# Side chains at a minibinder interface

The target is a DUF4325 domain-containing protein from Bacillaceae.

Target sequence: MERVFVKDIINSKIAVSPEKGELLYRYLENAIHKRKKTTLSFLDVNDTTTAFLNKAIGNLYNHFSSDVLNQTLTIADMDNLDKYLLSKVITRAKLDIKTNENLTKNIDEVFENE

Starting binder: SAQRAADLDYEIVETVNHFLRQIRNARREGGPGAAQQIADIKEEMRLKIQRHAQKSSNTALVKRLWDLFNAA

The two are predicted to dock like this:
Amino acid sequence: MERVFVKDIINSKIAVSPEKGELLYRYLENAIHKRKKTTLSFLDVNDTTTAFLNKAIGNLYNHFSSDVLNQTLTIADMDNLDKYLLSKVITRAKLDIKTNENLTKNIDEVFENE
Amino acid sequence: SAQRAADLDYEIVETVNHFLRQIRNARREGGPGAAQQIADIKEEMRLKIQRHAQKSSNTALVKRLWDLFNAA
């Protein structure tokens, strides 16, 4: 289990922009793809936004199953407001993936008959 | 400390500027759901300002943050 810090990955204590979220997303994608068990710490990150959290964490649900993410990624050191915001981001990401999987399944079934 | 308080003030200003940009962009793009998107951004902004106001002794900044929110 490796502990890594958001502030070090994005080189900032300000985790508000989608651009900084992309930096974090790329780090996490690589670690999860390698199945490195990671504790991601928000220590000393005083502010974050759903725009950052969607890009960095919500977007992981487009590429990895919830089971893989639950086994490889742990989030730590968020204050209560930011935990609430993250829970909303994750819930929304799971709903969007379910909708897209239904549409994609129909498309894939058509192509598979070719 | 005074430096930690100044750092927190800088960070909330950057966060609020980010929200104001998001609102401006949502209004410019428009479309179905734009009103709800803006309402969601405003609620997030309100919660962040409220948390900062509970911790901050910088009453002039807090007043300015609320003025920006109310004008948004």

All structures and binding effects described here are computed, not measured.

## Around target Leu81, Asp47 and Thr50

Q: The starting binder is the current lead. What does p.Leu47Phe, in its second helix, do?

A: Computed binding goes down. Binder Leu47 rests against target Leu81. Phenylalanine is also hydrophobic, but its rigid ring may fit poorly there. The candidate has no reliable pose to confirm this.

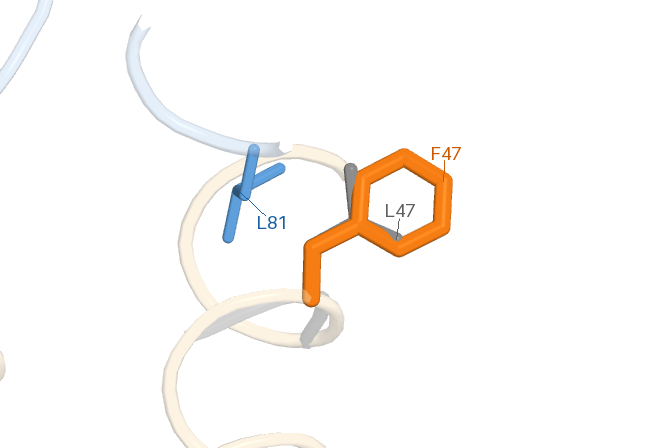
Mutation p.Leu47Phe overlaid on the lead's pose, with the old side chain gray, the new one orange and target Leu81 blue. In every panel, a dashed line is a polar contact in that particular model; the text counts only contacts that most of the models share.

Q: How does p.Lys48Asn fare, one position along?

A: It scores far below the current lead. Binder Lys48 forms salt bridges with target Asp47 and Asp82, hydrogen-bonds to the Thr48 backbone and touches Leu81. The candidate cannot be placed with confidence, but short, neutral asparagine presumably lacks the reach and charge this acidic patch calls for.

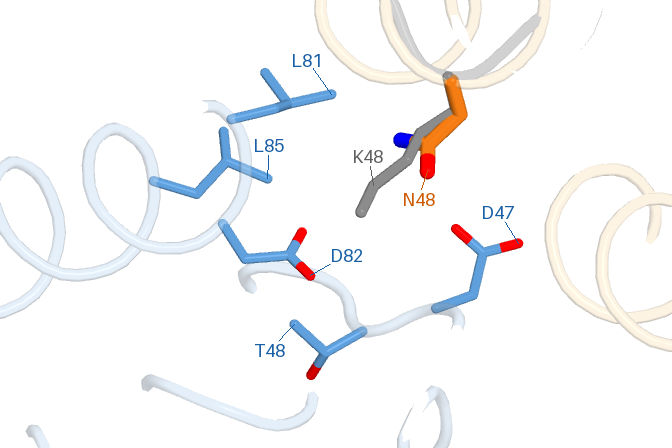
Mutation p.Lys48Asn overlaid on the lead's pose, near target Asp47, Thr48 and Asp82.

Q: What happens when the first helix takes both p.Glu14Leu and p.Thr15Lys?

A: Computed binding goes down sharply. In the current lead, Glu14 touches target Ile14, while Thr15 meets target Val16 and hydrogen-bonds to Asp47. Lysine may be too long for threonine's place, but with paired mutations and no dependable pose, neither can be singled out.

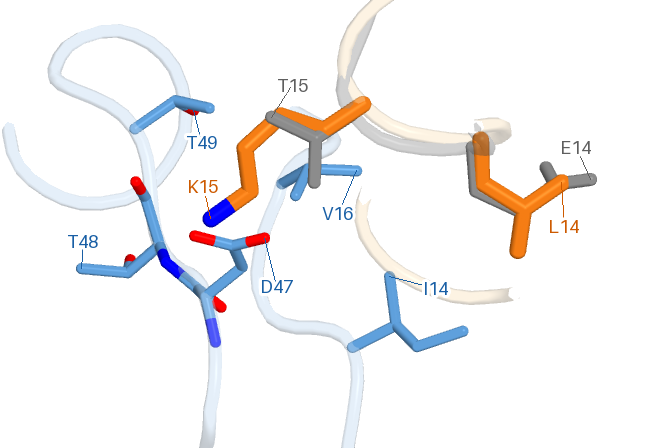
Mutations p.Glu14Leu and p.Thr15Lys overlaid on the lead's pose, near target Ile14, Val16 and Asp47.

Q: What follows from p.Glu44Thr in the second helix?

A: The candidate scores far below the current lead. Binder Glu44 hydrogen-bonds to the backbone and side chain of target Thr50 and lies against Leu85. Threonine is probably too short to reproduce those bonds, though the new geometry is uncertain.

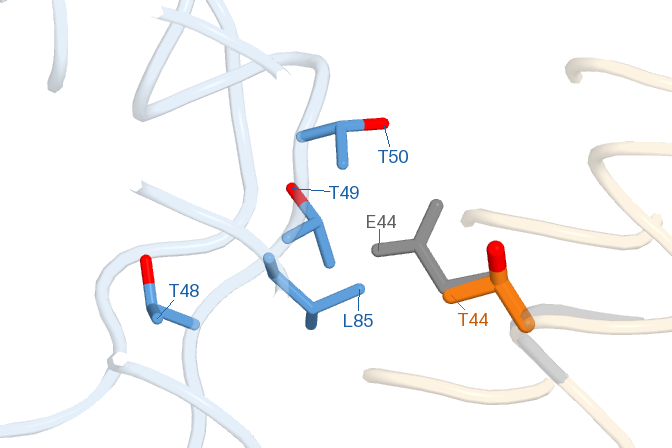
Mutation p.Glu44Thr overlaid on the lead's pose, near target Thr50 and Leu85.

Q: How does p.Leu47Val compare with the current lead?

A: Computed binding goes down steeply, and no trustworthy pose emerges. Valine may fall short of target Leu81, and it suits helices less well than leucine. Since phenylalanine also loses ground, shape appears to matter beyond hydrophobicity.

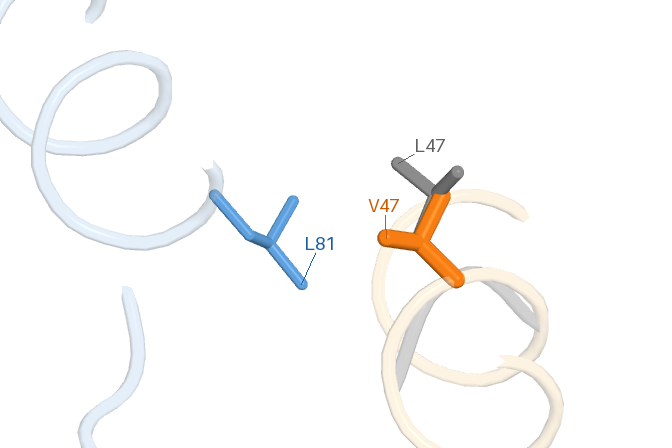
Mutation p.Leu47Val overlaid on the lead's pose, beside target Leu81.

## The target's Lys13 to Pro18 stretch and its polar sites

Q: What is the effect of combining p.Asp7Glu and p.His18Phe in the first helix?

A: Computed binding goes up greatly, and this candidate becomes the current lead. Binder Asp7 has no lasting partner, whereas the longer Glu7 forms a salt bridge with target Lys13. Binder His18 touches only target Val16, while Phe18 also covers Ser17, Pro18, Thr49 and Ala51. Binder Glu44 gains contact with target Thr49 too. Both the charge pair and the nonpolar ring plausibly help, but their shares cannot be separated here.

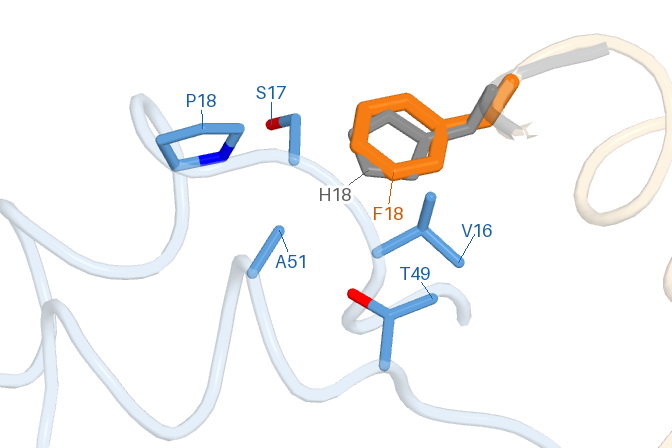
Mutation p.His18Phe among target Val16, Ser17, Pro18, Thr49 and Ala51.

Q: Where does p.Arg51Ala, in the second helix, rank?

A: It scores far below the current lead. Binder Arg51 makes salt bridges with target Asp47, Asp79 and Asp82 and leans on Leu81. The alanine candidate has no reliable pose, and the likely cost is the loss of a long, positive side chain among these acids.

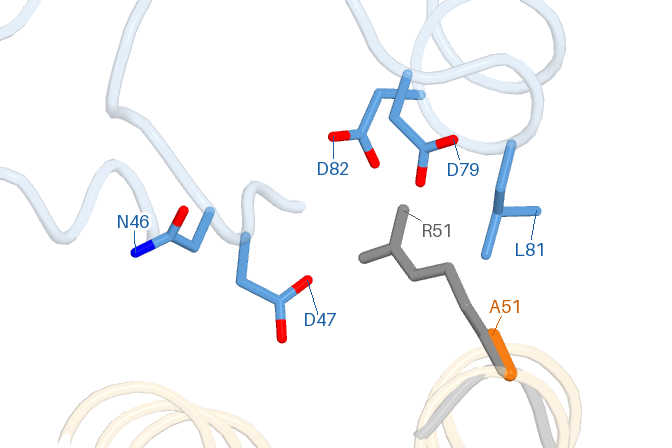
Mutation p.Arg51Ala overlaid on the lead's pose, near target Asp47, Asp79, Leu81 and Asp82.

Q: What does p.Glu44Phe do?

A: Computed binding goes down by a wide margin, leaving the placement uncertain. A phenyl ring could in principle meet target Leu85, but it cannot replace glutamate's hydrogen bonds to Thr50, which may explain the loss.

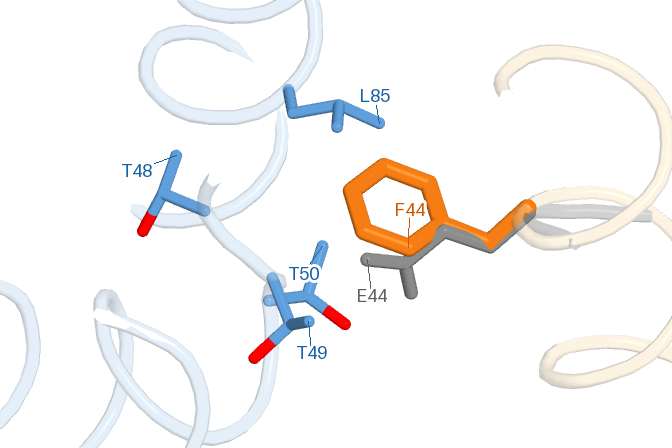
Mutation p.Glu44Phe overlaid on the lead's pose, near target Thr50 and Leu85.

Q: How does the first helix respond to p.Glu14Tyr?

A: The candidate scores above the current lead and replaces it. Binder Glu14 contacts only target Ile14, whereas Tyr14 reaches Val16 as well. An aromatic ring probably suits these nonpolar residues better than a carboxylate does. The gain comes even though binder Lys48 loses touch with target Leu81.

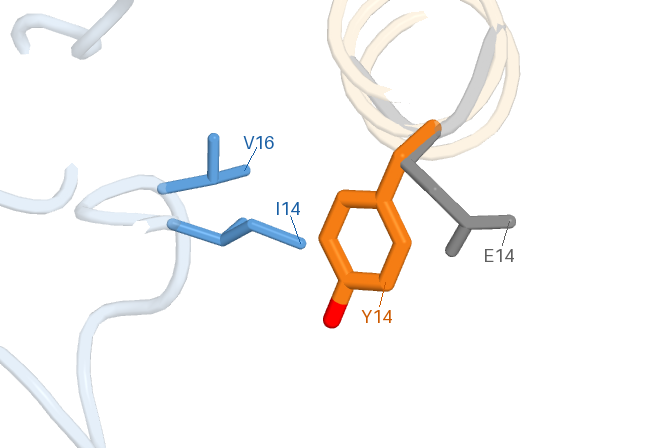
Mutation p.Glu14Tyr beside target Ile14 and Val16.

## In and around the binder's two contact helices

Q: What comes of p.Ile41Val in the second helix?

A: Computed binding is about unchanged, so the current lead keeps Ile41. Neither side chain makes a persistent contact with the target, which fits the indifference to one methyl group.

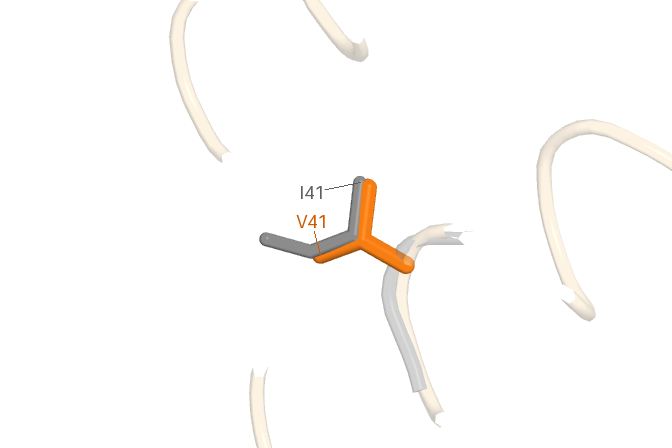
Mutation p.Ile41Val, with no target residue near enough to draw.

Q: And p.Thr15Asn in the first helix?

A: It scores far below the current lead. Asparagine retains the hydrogen bond to target Asp47 but loses threonine's contact with Val16. The bond alone seems insufficient: threonine also offers a methyl group for nonpolar packing.

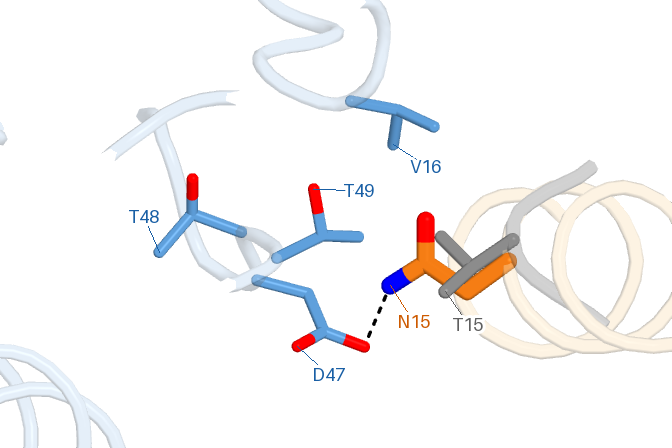
Mutation p.Thr15Asn near target Val16 and Asp47.

Q: What does p.Phe19Asp do, one helical turn later?

A: Computed binding goes down heavily. Binder Phe19 sits against target Thr49, which Asp19 only grazes. The binder also shifts: Glu11 loses its packing against target Asn46, and both the Thr15 hydrogen bond and the Lys48 salt bridge to target Asp47 disappear. The ring may therefore help seat both helices, and a negative charge may be unwelcome here.

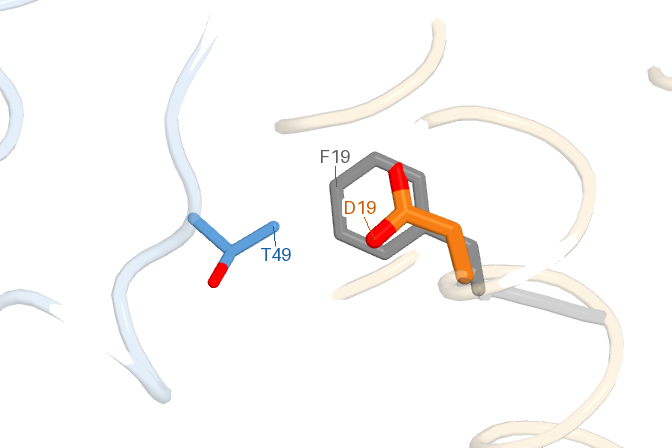
Mutation p.Phe19Asp beside target Thr49.

Q: How does p.Glu44Arg fare in the second helix?

A: This candidate scores far below the current lead and lacks a convincing pose. Arginine is long but donates hydrogen bonds, whereas glutamate accepts them. Taken with threonine and phenylalanine, it suggests that target Thr50 needs an acceptor with enough reach.

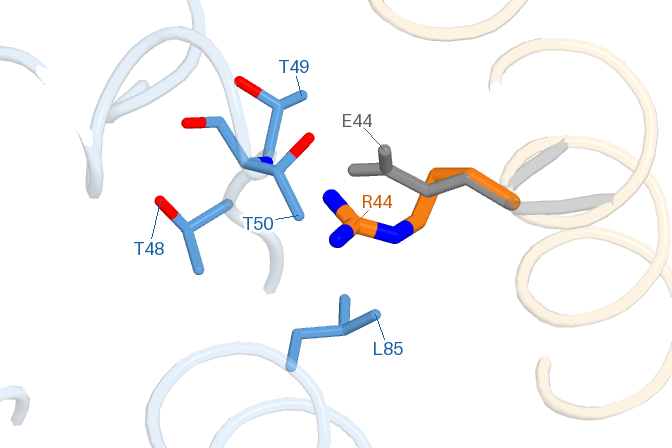
Mutation p.Glu44Arg overlaid on the lead's pose, near target Thr50 and Leu85.

Q: What results from p.Arg4Lys together with p.Phe18Leu in the first helix?

A: Computed binding goes down sharply. Binder Lys4 preserves the hydrogen bond that Arg4 makes to target Asn46. Binder Leu18 still touches target Val16 but gives up Pro18, Thr49 and Ala51. The missing ring is the likelier cause, although neither mutation is tested alone.

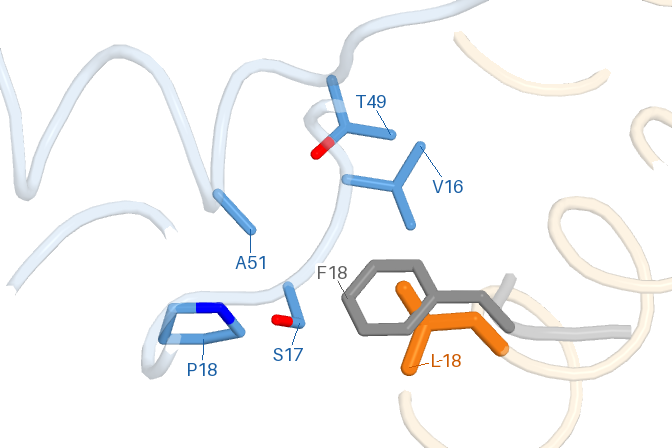
Mutation p.Phe18Leu near target Val16, Pro18, Thr49 and Ala51.

## Target Asn46 and the aspartate cluster

Q: What is the effect of p.Glu11Ala in the first helix?

A: Computed binding goes up, making this candidate the current lead. Alanine keeps glutamate's packing against target Ile14 and Asn46 but drops the hydrogen bond to Asn46. The contacts do not explain the gain. Alanine's strong helix preference, or the removal of a charge from the interface, might contribute.

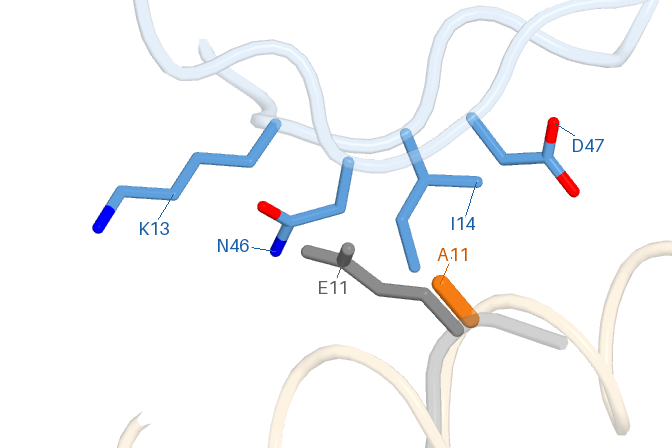
Mutation p.Glu11Ala beside target Ile14 and Asn46.

Q: Where does p.Arg51Lys, in the second helix, rank?

A: It scores about level with the current lead, which keeps Arg51. Lysine retains the salt bridge to target Asp79 and the contact with Leu81, but not the bridges to Asp47 and Asp82. Meanwhile binder Lys48 regains contact with target Leu81. Set against alanine, this suggests that a long, positive side chain matters more than the exact set of bridges.

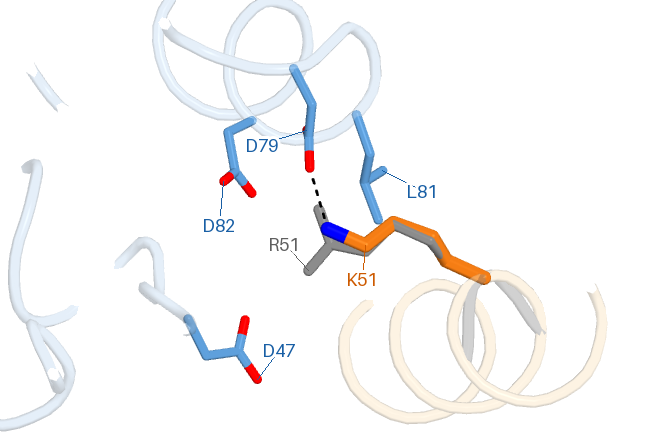
Mutation p.Arg51Lys near target Asp47, Asp79, Leu81 and Asp82.

## The whole interface

The best design carries p.Asp7Glu, p.Glu11Ala, p.Glu14Tyr and p.His18Phe. It scores far above the start, and its interface is predicted with confidence.

Final binder: SAQRAAELDYAIVYTVNFFLRQIRNARREGGPGAAQQIADIKEEMRLKIQRHAQKSSNTALVKRLWDLFNAA

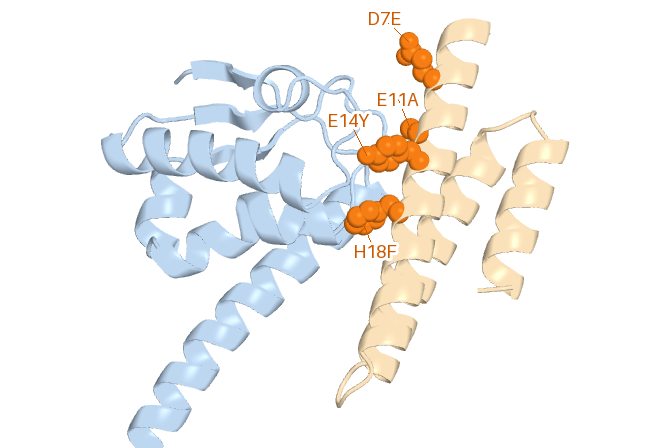
The final complex, with the target pale blue, the binder pale orange and side chains that differ from the start as orange spheres.

On the binder's first helix, the predictions favor aromatic rings: Tyr14 against target Ile14 and Val16, Phe18 across target Val16, Pro18, Thr49 and Ala51, and Phe19 on target Thr49. They prefer alanine to glutamate at position 11, and threonine at 15 facing target Asp47. Binder Glu7 pairs with target Lys13, although the evidence for both Glu7 and Phe18 comes from paired mutations.

On the second helix, they favor glutamate at 44 to accept hydrogen bonds from target Thr50, and leucine at 47 against target Leu81. The target's aspartates call for long, positive side chains: lysine at 48, and arginine or lysine at 51.

The predictions argue against removing those positive charges, replacing Glu44 or Thr15, resizing Leu47, or putting an acid in place of Phe19.